The starting design is a 68-residue helical minibinder for the UPF0102 protein ENR17_00985 from Bacteroidota. It has no well-defined position on this target: the prediction cannot place it reliably. All structures and outcomes described here come from computation, and none has been measured.

Target: MPSNLETGKQGEQIATEFLEAKGWRIAERNWRAGRGEIDLIAWAEERLLVFVEVKTRAGDGFGGPEEAVDARKQDIMARTAGAYMEHIGYDWEIRFDIVAVLLKGDKVLEIRHVEDAFFPM

Starting design: NPLIRAAKGRLESYPDEKEKAKQALKDGKISKEEYDKRIEDLQGKFANVAAVYARLLREDAIRKALNQ

Predicted complex (target, then binder):
């Protein structure tokens, strides 16, 4: 069975392709600043920058509602997103999304895209 | 703080999203039930981002007062 690291990398690649198929432009993968990392940073529109958390699960179904991003993770993501915005000189609209990928082996069973999933506190 | 401007921008986007839902209902593209759900979701998101925006403004004001 693939490791959690291998499953997570597979899930991130699948999420990348999924968003690109929607016409989004992927700006960064695994972008880091300080203690934080953002899985995907993408342009949904010219002036809409989206920070994406990728949730990857192996199995035969999602367990109920999409996993929430807890408050500590949200705080780290907010700081990391702010650092990225300063890095590229961007101060327009942003959004935080979740892309959940369900795998069974190397087969993609389901992709769920939760737009505007949270705004970090 | 870029998050302050970003939060404001997000708040300002919700009227457009509400108008899109209204138009979809008028055009018969969604049911009244789906429309009501979308409006409820937008209201909840607006309330959350408004609270974050207010907090960020308070923290920024306190920080500026302590510095100068």

Each trial makes one or more substitutions in the binder and is compared with the baseline, the best design up to that point.

## Trial 1: K45N and V49M

Together, K45N and V49M rank worse than the starting design. Both lie in the binder's second helix, where asparagine removes a positive charge and methionine replaces a compact, branched side chain with a longer one. Neither design docks reliably, so contacts cannot explain the difference.

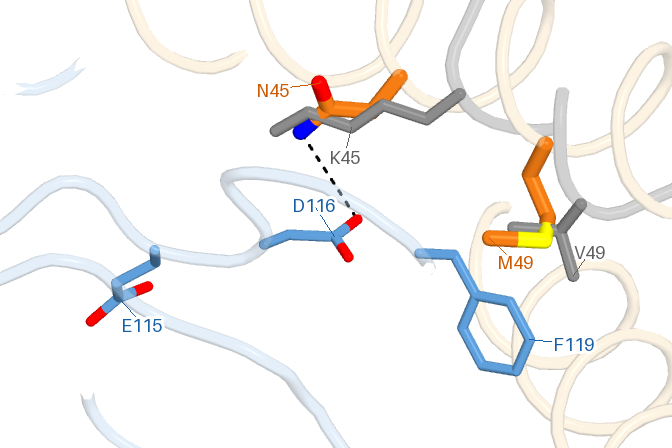
K45N and V49M near target E115, D116 and F119, with old side chains in gray, new ones in orange and target residues in blue. These views use one predicted model apiece and draw its polar contacts as dashes; the discussion ignores those that don't recur across predictions.

## Trial 2: Y14H and R55Q

The combination of Y14H and R55Q is disfavored by the calculation. It shrinks an aromatic ring in the first helix and neutralizes a charge in the second. The binder's placement remains uncertain, and the two effects cannot be separated.

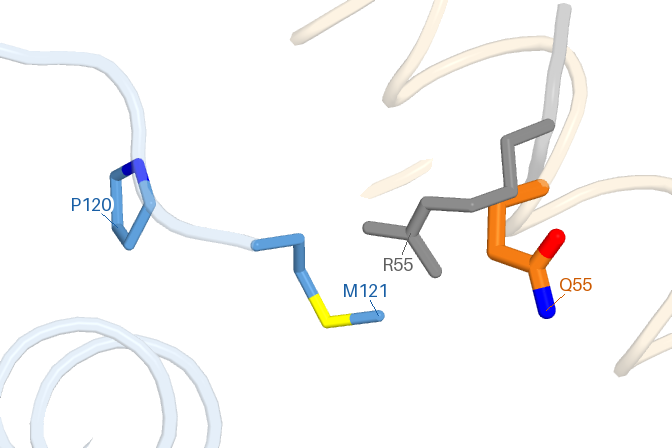
R55Q with target P120 and M121.

## Trial 3: K45H

K45H ranks worse. Histidine is shorter than lysine and mostly uncharged at neutral pH, but without a settled binding mode no particular interaction can be blamed.

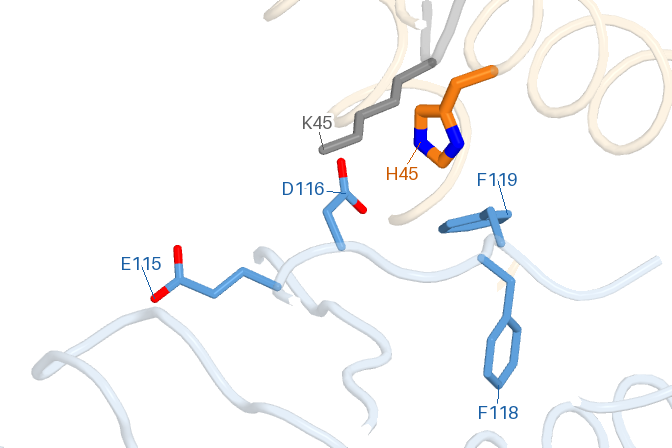
K45H with target E115, D116, F118 and F119.

## Trial 4: R5D

R5D is predicted to destabilize the complex. It turns a positive charge in the first helix into a negative one, which would be unwelcome near acidic target residues. That reading is tentative, since the binder still lacks a dependable orientation.

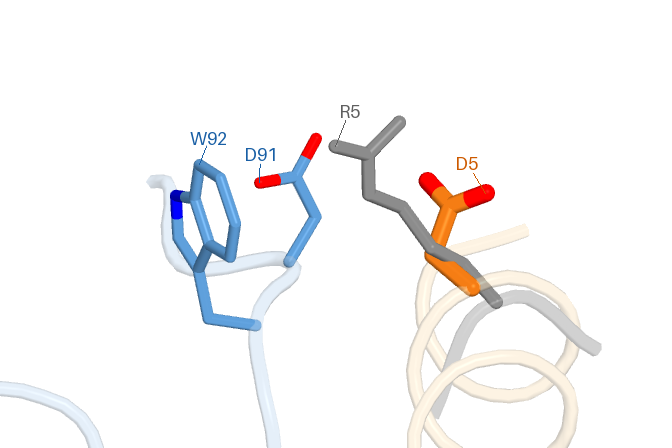
R5D with target D91 and W92.

## Trial 5: K45M

The calculation disfavors K45M. Methionine keeps much of lysine's length and flexibility while dropping the charge. Length alone does not seem to be enough here, though there are no trustworthy contacts to examine.

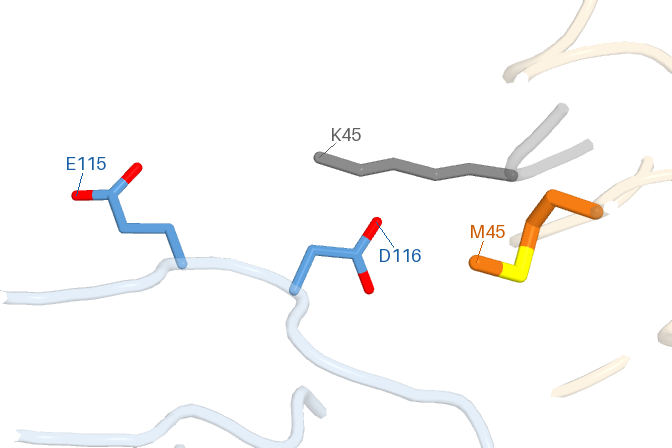
K45M with target E115 and D116.

## Trial 6: K45R

K45R ranks below the baseline, and the docking stays unresolved. Arginine preserves the positive charge, so loss of charge cannot account for all the results at binder position 45. Lysine is retained.

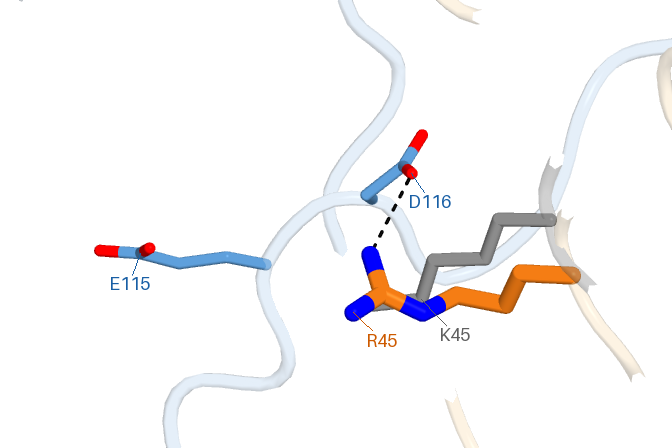
K45R with target E115 and D116.

## Trial 7: P2A and V49A

Pairing P2A with V49A is predicted to destabilize the complex. Alanine removes the proline ring at the start of the first helix and trims a hydrophobic side chain in the second. The model offers no reliable interface to explain the result, and the starting design remains the baseline.

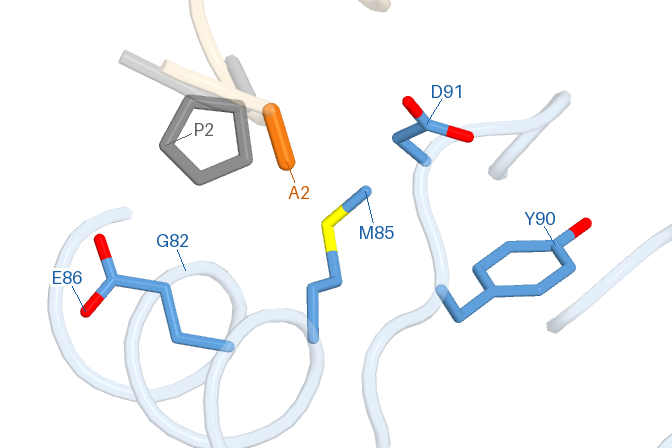
P2A with target G82, M85, E86, Y90 and D91.

## Trial 8: S13Y

S13Y is favored by the calculation, and the binder now takes up a defined position. The new tyrosine, in the first helix, only grazes target E93, too little contact to explain the gain by itself. Its large ring may help select one orientation over others.

In this arrangement, binder R5 lies against target D91 and W92, while V52 in the second helix rests on target F119 and M121. The S13Y design becomes the baseline.

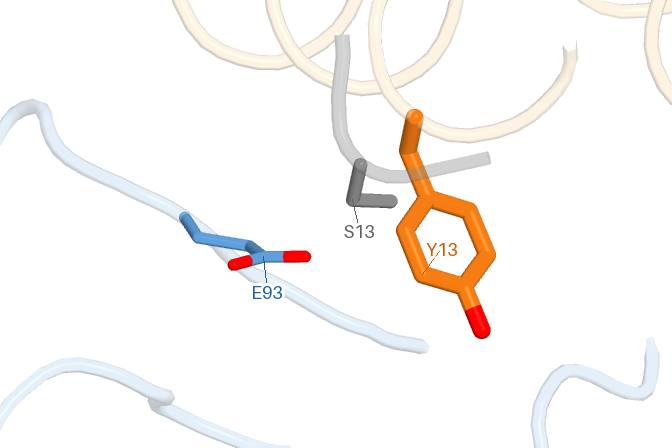
S13Y with target E93.

## Trial 9: R5K and V52D

R5K with V52D ranks far worse. The binder loses its defined position, and with it the contacts that R5 and V52 made. Arginine to lysine is a conservative change, whereas aspartate puts a charge where valine met the nonpolar target side chains F119 and M121. Burying a charge is costly, which makes V52D the likelier cause, although this trial does not isolate it.

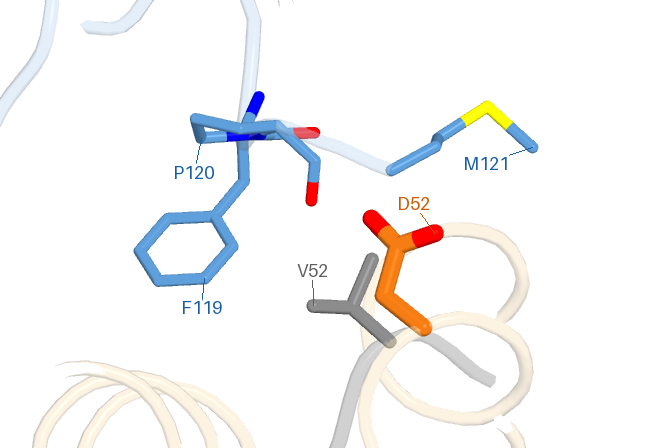
V52D with target F119, P120 and M121.

## Trial 10: R5K and E12K

R5K with E12K is predicted to stabilize the complex. Binder K5 gives up the arginine's contact with target W92, but stays against target D91 and forms a salt bridge with it. Position 12, also in the first helix, has no consistent target partner as either glutamate or lysine, though the added positive charge may suit the acidic surface around target D91 and E93.

Credit belongs to the pair, and both substitutions enter the baseline. The result also strengthens the suspicion that V52D caused the previous drop.

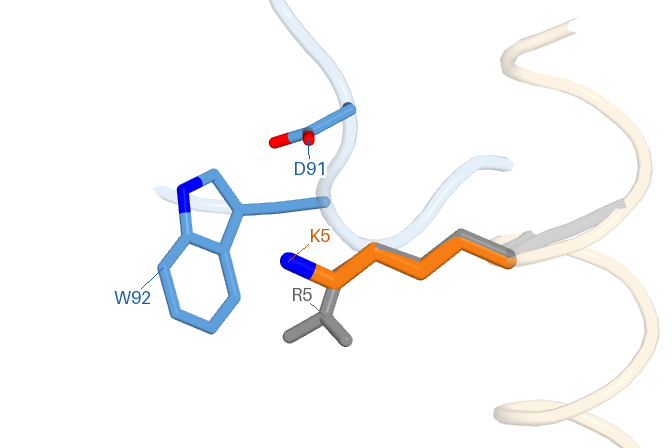
R5K with target D91 and W92.

## Trial 11: V49R

V49R is disfavored by the calculation. Binder V49 sits against the ring of target F119; arginine abandons that contact and forms salt bridges with target E93 and D116. The binder also shifts. Its A6 moves from target I94 to F119, its R10 meets target I94, and its K12 hydrogen-bonds to the backbone of target D91, while its P2 leaves target M85 and E86.

The new charge pairs apparently do not repay the disturbed packing. With methionine and alanine also appearing in lower-ranked designs, valine's particular size and shape may matter here.

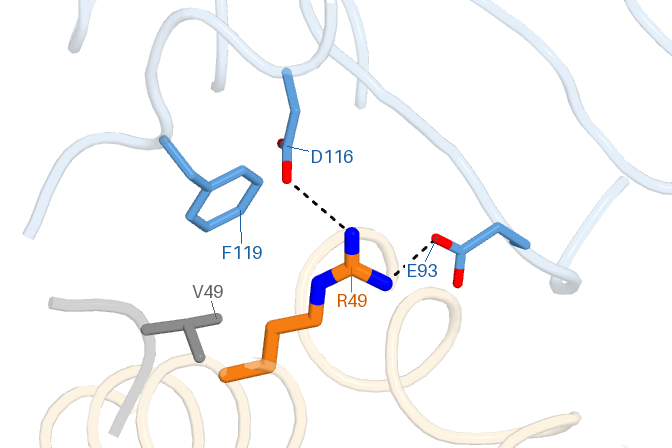
V49R with target E93, D116 and F119.

## Trial 12: V52I

V52I ranks far below the baseline. Isoleucine adds just one carbon and still touches target F119 and M121, and binder R55 even gains a contact with target M121. These contacts do not explain so large a drop.

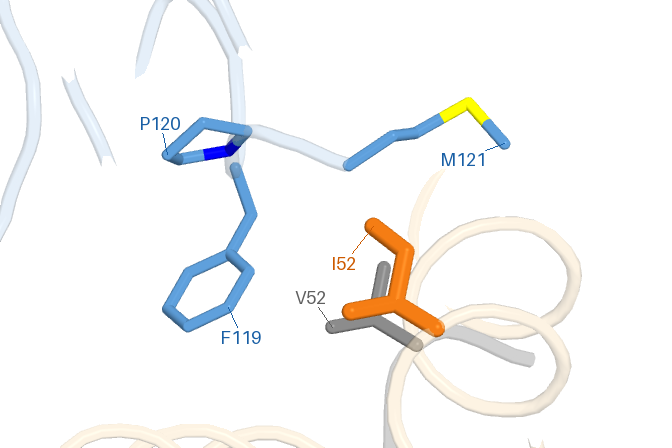
V52I with target F119, P120 and M121.

## Trial 13: E17R and V52I

E17R combined with V52I ranks about level with the baseline. Binder I52 keeps the valine's partners, target F119 and M121. In the first helix, E17 has no regular partner, but R17 forms a salt bridge with target E45, at the price of approaching the positive target R95. The binder repositions: its L3 reaches target R79, and its K5 leaves target D91 to take over target M85 and E86 from P2.

Since V52I alone ranks far worse, E17R appears to compensate for it, perhaps through the salt bridge and the shift. Neither substitution is carried forward from this trial.

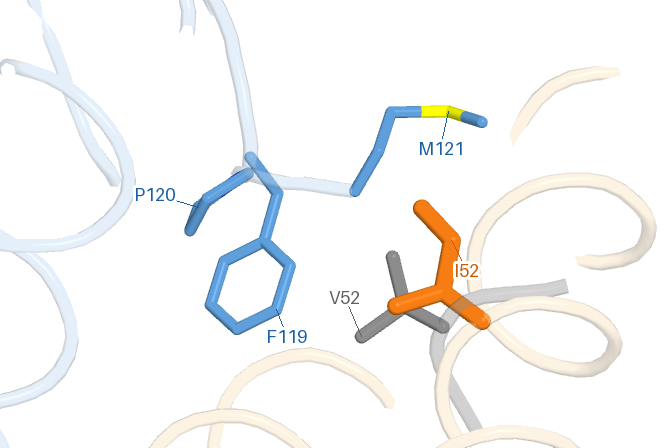
V52I with target F119, P120 and M121.

## Trial 14: I39M

I39M leaves the ranking essentially unchanged. Neither isoleucine nor methionine at this second-helix position makes sustained contact with the target, which fits a neutral result. The baseline keeps isoleucine.

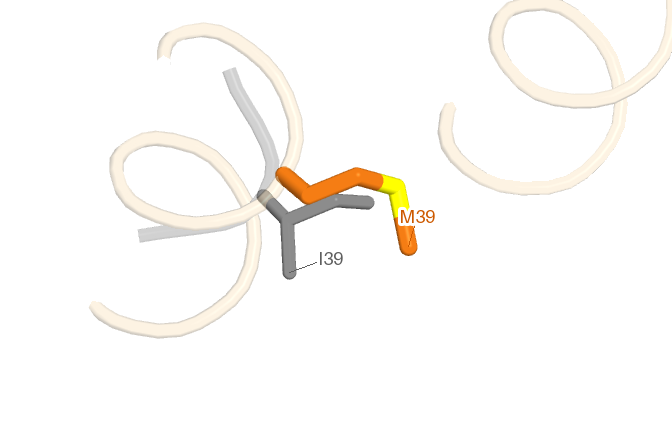
I39M, with no target residue close enough to be drawn.

## Trial 15: R10M, E17R and G44S

The set of R10M, E17R and G44S is strongly favored by the calculation. In the baseline, binder R10 forms salt bridges with target E93 and D116 and leans on target F119. Methionine gives up the bridges, keeps F119 and extends across target I94, R95 and F96, a strand whose hydrophobic side chains suit a flexible, nonpolar partner. Binder R17, replacing an unengaged glutamate, pairs with target E45 and E93. Position 44 in the second helix stays clear of the target, although serine generally supports a helix better than glycine.

The binder shifts as well. Its P2 leaves target M85 and E86 and joins L3 against target R79, while its K5 trades packing with target D91 for M85. A plausible reading is that M10 covers the hydrophobic patch while R17 takes over the charge pairing with target E93. No substitution is tested alone, and all three enter the baseline.

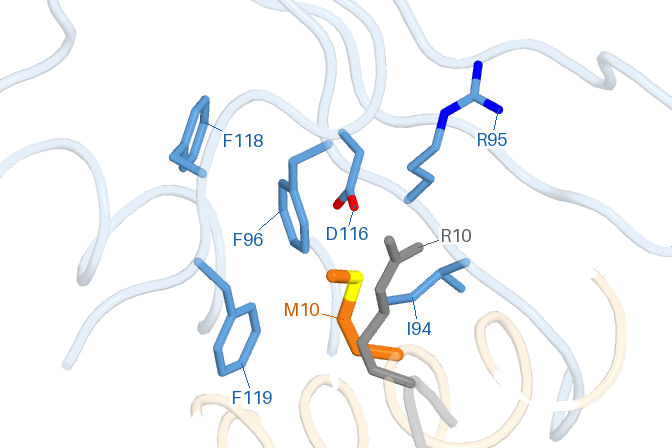
R10M, with the old binder laid onto the new pose, beside target I94, R95, F96, D116, F118 and F119.

## Trial 16: P2L

P2L is predicted to stabilize the complex. Binder P2 touches R79 and G82 on a target helix; leucine keeps those contacts and also reaches target A83. Small glycine and alanine residues leave room on a helix surface, which the larger leucine probably fills better. The substitution is kept.

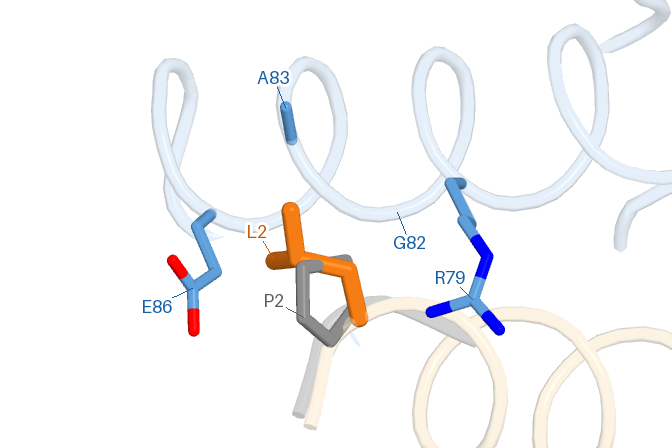
P2L with target R79, G82, A83 and E86.

## The final design

The best design overall carries P2L, R5K, R10M, E12K, S13Y, E17R and G44S. It ranks far better than the starting design, and its interface is predicted with confidence.

Final design: NLLIKAAKGMLKYYPDRKEKAKQALKDGKISKEEYDKRIEDLQSKFANVAAVYARLLREDAIRKALNQ

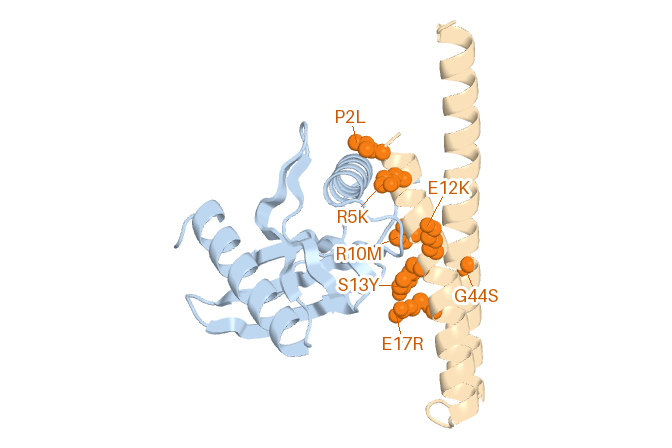
The final complex, with the target in pale blue, the binder in pale orange and side chains that differ from the start as orange spheres.

## What the target wants from a binder

The predictions favor nonpolar side chains along the binder's first helix, which carries most of the interface. Binder L2 and L3 cover the target helix between A78 and A83, the small A6 and A7 fit against target F119, and M10 spans target I94, R95, F96 and F119. Binder G9 makes a backbone hydrogen bond with target I94, and the aromatic Y13 now rests on target L48 and R95.

Around this center, the models favor positive or hydrogen-bonding groups facing the acidic residues. Binder K5 forms a salt bridge with target D91, and K12 bonds to that residue's backbone. Binder R17 pairs with target E45 and E93, while binder Y14 and K45 engage target D116. Some like charges remain close, with binder D16 near target E45 and E93 and binder R17 near target R95.

On the second helix, the predictions favor valine at binder positions 49 and 52, against target F119 and M121 respectively, with binder R55 bonding to the backbone of target M121. They argue against charges at either valine, extra bulk at position 52 without a compensating change, an acid at position 5, and the replacements tried for binder K45, though those last two lessons come from designs with uncertain placement. Charge pairs appear most useful when they border the hydrophobic contacts and leave them intact.